# Substitutions in a minibinder against an arrestin C-terminal-like domain

The binder covered an exposed β-strand and neighbouring surface of an arrestin C-terminal-like domain-containing protein from Percomorphaceae. All structures and binding effects were computed, not measured.

Target: MFKHAIQNFSISFDSRVVNGKPTFSKGDMVTGHISFDLSKDTSVTSLTIKLKGGASVHWSSGSRKHRRYHSAKVDFFSSESAILQEKQGAISTGQEKLQAGRHVFPFSCQLPQGDFPSSFHGVHGQIEYTLTVSIHRPWHLSKDFVTELNFVNHVDTNKPDLWAPLIGSNSKTLCCLWCASGPITMTVKAEKTVFSPGETAKITCEFSNASSRTVTPRLKLQQKQAFFSHERTTAKVVCLHLASVTGESVGPNTSDVHSEIKLHIPSSASCTISHCSILEVHYNIEVSLCIKGSHDLTVLFPIILCDTPTHNPPSFLS

Starting binder (63 residues): MKMELTRAAFRLVLDALQRQGVILKATKDEFLAKLPDGGYAEVDIEMDEKGEVQEVDIKLHPQ

Modelled complex:
Amino acid sequence: MFKHAIQNFSISFDSRVVNGKPTFSKGDMVTGHISFDLSKDTSVTSLTIKLKGGASVHWSSGSRKHRRYHSAKVDFFSSESAILQEKQGAISTGQEKLQAGRHVFPFSCQLPQGDFPSSFHGVHGQIEYTLTVSIHRPWHLSKDFVTELNFVNHVDTNKPDLWAPLIGSNSKTLCCLWCASGPITMTVKAEKTVFSPGETAKITCEFSNASSRTVTPRLKLQQKQAFFSHERTTAKVVCLHLASVTGESVGPNTSDVHSEIKLHIPSSASCTISHCSILEVHYNIEVSLCIKGSHDLTVLFPIILCDTPTHNPPSFLS
Amino acid sequence: MKMELTRAAFRLVLDALQRQGVILKATKDEFLAKLPDGGYAEVDIEMDEKGEVQEVDIKLHPQ
Repeated sequence: MFKHAIQNFSISFDSRVVNGKPTFSKGDMVTGHISFDLSKDTSVTSLTIKLKGGASVHWSSGSRKHRRYHSAKVDFFSSESAILQEKQGAISTGQEKLQAGRHVFPFSCQLPQGDFPSSFHGVHGQIEYTLTVSIHRPWHLSKDFVTELNFVNHVDTNKPDLWAPLIGSNSKTLCCLWCASGPITMTVKAEKTVFSPGETAKITCEFSNASSRTVTPRLKLQQKQAFFSHERTTAKVVCLHLASVTGESVGPNTSDVHSEIKLHIPSSASCTISHCSILEVHYNIEVSLCIKGSHDLTVLFPIILCDTPTHNPPSFLS
Repeated sequence: MKMELTRAAFRLVLDALQRQGVILKATKDEFLAKLPDGGYAEVDIEMDEKGEVQEVDIKLHPQ
């Protein structure tokens, strides 16, 4: 029966692995080993590695009879290098013959320089990085092996603005025909603007409820994914709630209630993405007072999520 | 330059949606926003059963 000449292909990476993907950052060298078995002595013209990074988005809008399709694609980089190739200047072709059996090749390739966005898989698009190993043989289509990489764009945490507290306030008065109802107010503070996946955010709250209603505070971590079409005249925004917590209720005619409410940021949360022209990922902490029979009273804190450890104080704070 | 202005217009619409905190029971034609440069944004909002925003479609009509 027929057998494939190349069998048991595998790639190992020297980098750390997160969620089953080799993980890299700006300036890293991608290193590791490639292995495969040859069932027979085989001529190999070249063995190449290709690094690619890019983003793509696609969605539809409108009614079933008037559907419109929107898309965009961006290529950040594409680079190729050789692990094994024919000698330059030789008149011969296909001279490299590998013996039957197992072959192991080390590889080392440089990620291109640039400010590229982190890997992301969203509702209407993605940011992907791949490494492709191609084995070229005379008179054969190339044999390609693709591995997805996880790229992380680290936020520069030496910016004081990221460590500045966020403060907000809001108030409203309920209209009630049968009772006098005073204002409901809240003042809320987040200790900083930057957080990491897995971190617990502390929100300090001051509530005053001069109304006849019981109000209940609630915090939500919102993720907004924004997708932009090629001509950038259309966009789609997806709103997701990644976490929530409910605080203790504030009864009628209760003032000067101080509370510290903790919101856990899921360790699975993606980082903020603002360095991609067609796909952005943004986060808010929404602080709401829920009022039965009325719209919520809300303060929104725009925040930054990053993989850089945020429990290590920056040098300007020490 | 024109691409940077379009991005700014999208961000203005996104910020306005956040500041309101309330997403109305809007149909496609009920939510038009006037842009600083004289154009407008057509905003289409999809909500869940609780009135929470799930998706927003935005189309810019610049001048």

Binder strand 3 paired with the target through backbone hydrogen bonds: Gln54 to Cys239, Val56 to Val237, Ile58 to Ala235 and Leu60 to Thr233. Helix 1 lay alongside. This design was the first baseline.

## Step 1: R7V and K59R

With R7V and K59R, predicted affinity was maintained, and the baseline stood. In helix 1, Val7 gave up arginine's contacts with target Arg232, Cys276 and Glu280, while Arg59, like lysine, touched target Thr234. The pose shifted and binder Arg11 also left Glu280, suggesting that these salt bridges were dispensable.

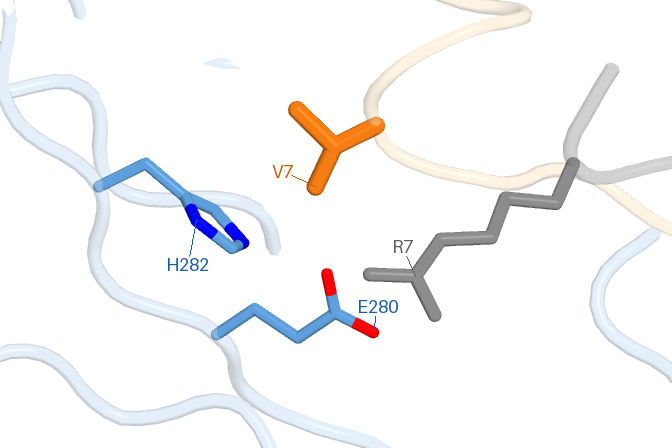
R7V near target Glu280 and His282, with the old side chain gray, the new one orange and target residues blue. The close-ups each come from a single predicted structure, whose polar contacts are dashed; the discussion ignores those that don't recur across predictions.

## Step 2: F10Y

For this binder, F10Y was predicted to be binding-neutral and was not retained. Phe10, in helix 1, had rested against target Phe228, Thr233, Thr234 and Ala235. Tyrosine made no persistent contact, so that packing apparently contributed little.

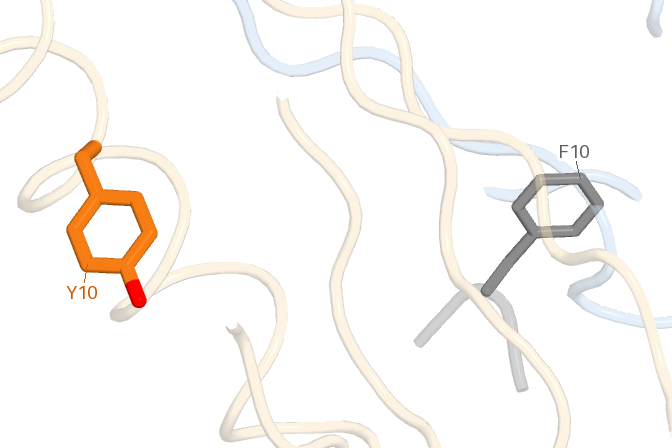
F10Y, with no target residue close enough to be drawn.

## Step 3: L60S

Given L60S, the variant was expected to fall short of the baseline in binding. Leu60 had paired with target Thr233, whereas the serine variant could not be placed reliably. Serine can form the same backbone bond, so leucine's side chain may have supported the end of the strand.

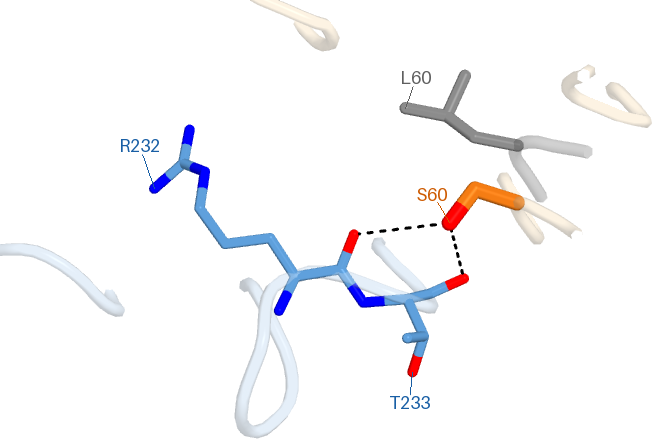
L60S beside target Arg232 and Thr233.

## Step 4: F10L and L60N

Introduced together, F10L and L60N produced a large loss in predicted binding. The aromatic ring facing target Phe228 and the leucine opposite Thr233 were both replaced, and the binder's position became uncertain. This step alone could not apportion the loss.

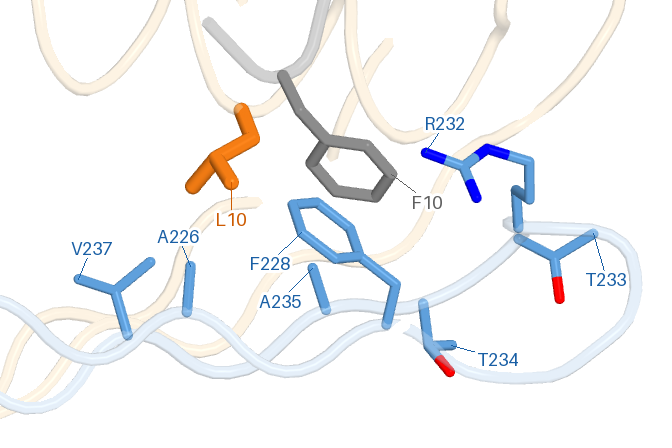
F10L amid target residues including Phe228, Thr233, Thr234 and Ala235.

## Step 5: D57M

With D57M, predicted affinity worsened sharply. Asp57, in strand 3, had formed a salt bridge with target Lys236. Uncharged methionine cannot do so, and no dependable binding mode emerged, suggesting that the charge pair anchored the strand.

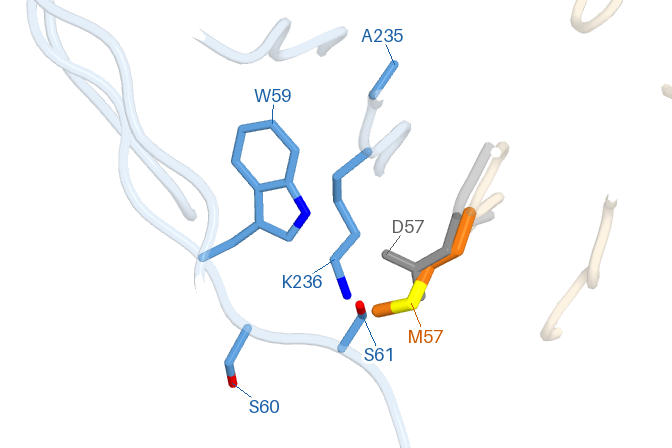
D57M laid onto the earlier pose, near target Trp59, Ser61 and Lys236.

## Step 6: F10L

Alone, F10L was binding-neutral in the model and was set aside. Leucine kept only the contact with target Phe228. Binder Glu4 and Leu5 newly reached Arg232, perhaps compensating, while Arg11 lost Glu280. This tolerance pointed to L60N, or the combination, as the problem in step 4.

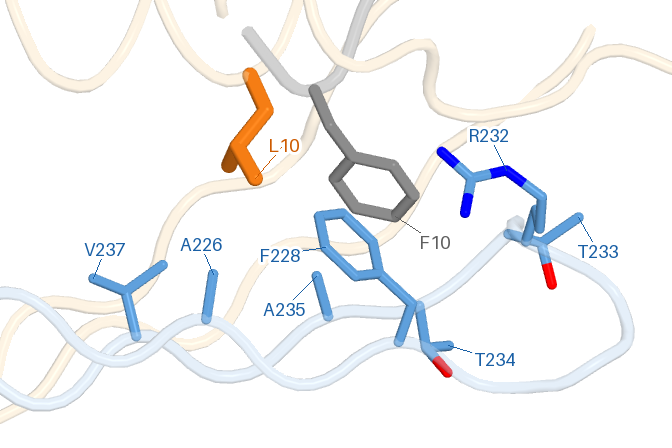
F10L near target Phe228, Ala235 and Val237.

## Step 7: K59R

Given K59R alone, the variant was expected to equal the baseline, which was kept. Arginine preserved the contact with target Thr234 and added one with Arg68, but still placed one positive charge near another. Binder Phe10 lost most of its packing.

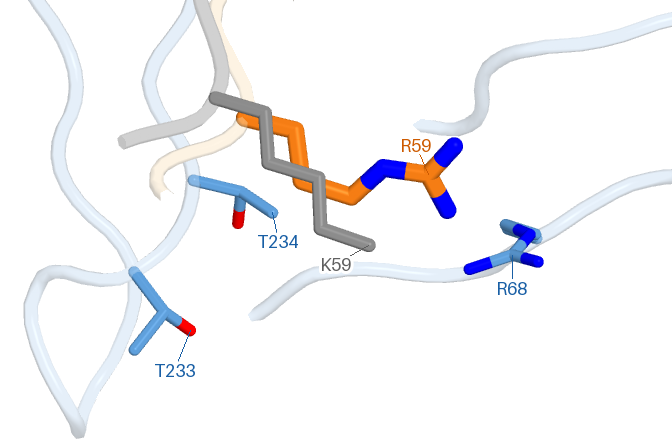
K59R with target Arg68, Thr233 and Thr234.

## Step 8: F10H

Introduced into the baseline, F10H produced no net change in predicted binding and was not adopted. The pose shifted, and the more polar histidine only grazed target Val237. Binder Ile58 settled against Ala235, and Arg7 lost its bond to Cys276. Phenylalanine again appeared replaceable.

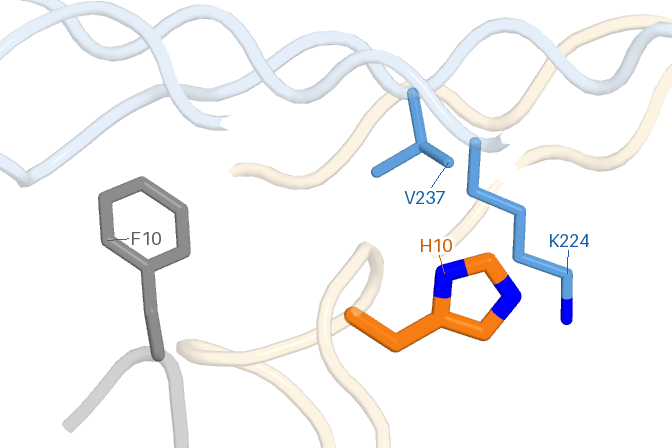
F10H near target Lys224 and Val237.

## Step 9: I58S

With I58S, predicted affinity worsened greatly. Ile58 had paired with target Ala235, but the variant had no well-defined placement. Isoleucine is hydrophobic and favors β-structure, so small, polar serine may have weakened the strand or its packing.

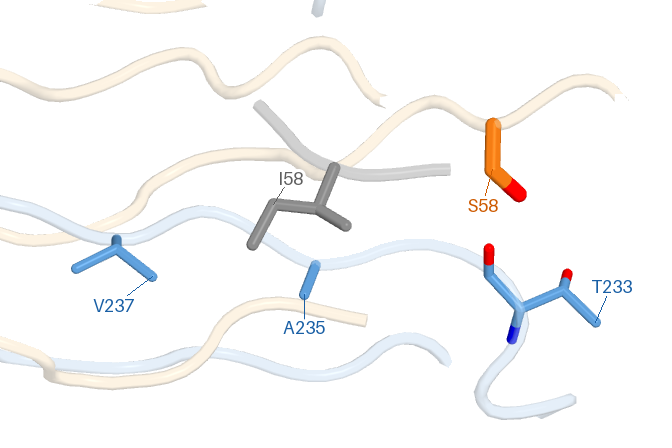
I58S laid onto the earlier pose, near target Thr233, Ala235 and Val237.

## Step 10: I58W and L60S

Together, I58W and L60S were predicted to hinder binding severely. Both positions had paired with the target strand, at Ala235 and Thr233, and the modelled complex became unreliable. Tryptophan may have been too bulky, but L60S was already unfavorable alone.

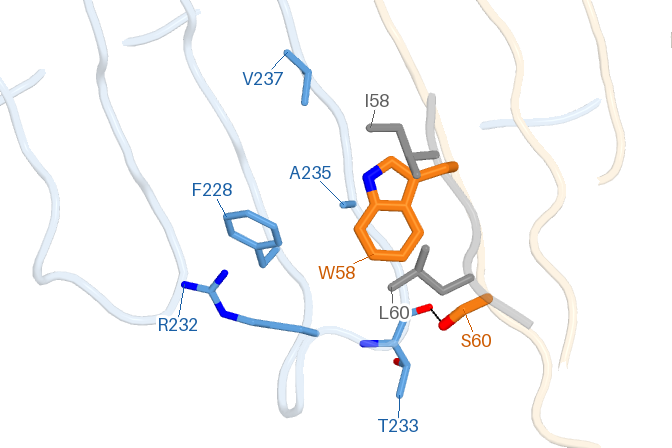
I58W and L60S near target Phe228, Thr233, Ala235 and Val237.

## Step 11: V53P and L60M

Given V53P and L60M, the variant was expected to bind less well than the baseline. Val53, in the loop before strand 3, had only brushed target Cys239. The variant's placement was uncertain. Proline may have distorted the approach to the strand, or methionine may have fitted poorly opposite Thr233; neither was tested alone.

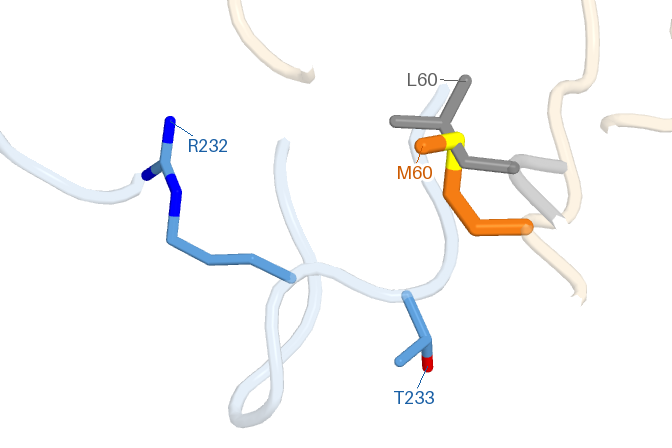
L60M beside target Arg232 and Thr233.

## Step 12: E55Q

Introduced into the baseline, E55Q produced a large gain in predicted binding and was carried forward. Glu55, in strand 3, had hydrogen-bonded to target His124, touched Val238 and formed a salt bridge with Lys236. Neutral glutamine made only a hydrogen bond to Lys236.

The pose shifted. The backbone of binder Gly21 bonded to target Asn284, Val22 met Val237 and Leu24 met His282, while Arg7 left Cys276 and Glu280, and Phe10 left Phe228. The local contacts did not explain the gain, which may have come from this repositioning.

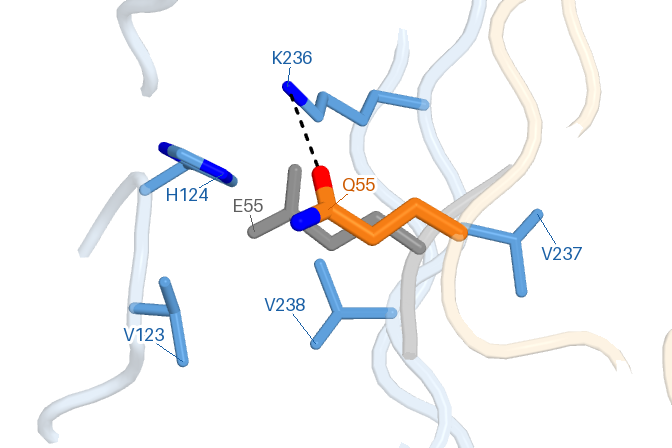
E55Q near target His124, Lys236 and Val238.

## Step 13: L24P and K59R

With L24P and K59R, predicted affinity improved, and both entered the baseline. Pro24 kept leucine's contact with target His282 and may have stiffened its loop. Arg59 added contact with target Arg68 to that with Thr234. Binder Asp57 gained Ser61 but lost a hydrogen bond to Trp59, and the Glu52–His241 and Gln55–Lys236 bonds also disappeared. K59R had been neutral earlier, but before the pose changed in step 12, so neither substitution could be credited alone.

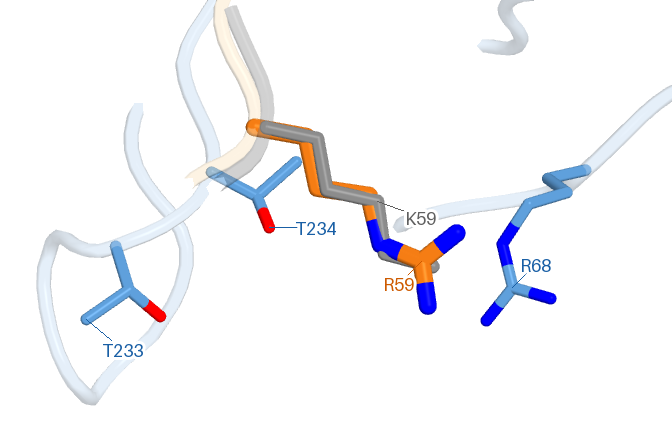
K59R beside target Arg68, Thr233 and Thr234.

## Step 14: E52R and R59Q

For this binder, E52R with R59Q was predicted to be binding-neutral and was not retained. At loop position 52, arginine exchanged a salt bridge with target Lys220 for bridges with Glu286 and Asp296, so this mixed patch offered partners for either charge. Gln59 removed the like-charge pairing with target Arg68 and hydrogen-bonded to it and to Ser61. These contacts brought no net benefit.

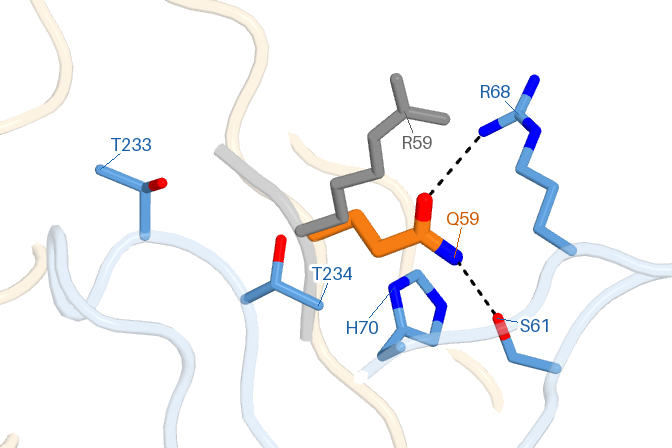
R59Q among target Ser61, Arg68, His70 and Thr234.

## Step 15: T27G and D57V

Given T27G and D57V, the variant was expected to fall far short of the baseline, and it could not be positioned with confidence. Glycine removed a helix 2 side chain that had touched target Phe228, and valine removed the charge facing Lys236. The loss echoed D57M, although T27G may have contributed.

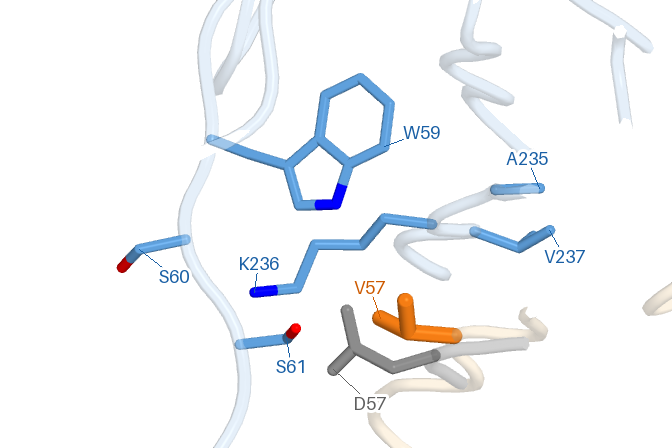
D57V laid onto the earlier pose, near target Ser61 and Lys236.

## Final design

The best design carried L24P, E55Q and K59R and was predicted to bind far better than the start.

Final binder: MKMELTRAAFRLVLDALQRQGVIPKATKDEFLAKLPDGGYAEVDIEMDEKGEVQQVDIRLHPQ

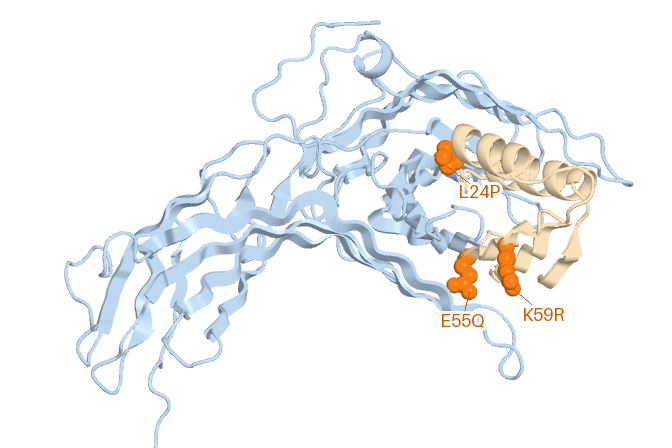
The final complex, with the target pale blue, the binder pale orange and substituted side chains as orange spheres.

## What the predictions favor

The predictions favored a binder strand paired along target Thr233 to Cys239, with aspartate at binder position 57 facing Lys236, isoleucine at 58 and leucine at 60. Neutral glutamine was preferred to glutamate at 55, despite the nearby lysine.

In the final model, helix 1 no longer featured at the interface. Binder Val22 and Pro24 gave nonpolar contact with target Val237 and His282. In helix 2, Thr27 and Phe31 covered target Phe228, and Glu30 paired with Arg232, although none of these helix residues was tested alone.

Positions 7, 10, 52 and 59 tolerated the substitutions tried. The changes to avoid were removing the charge at 57 and placing small polar residues at 58 or 60.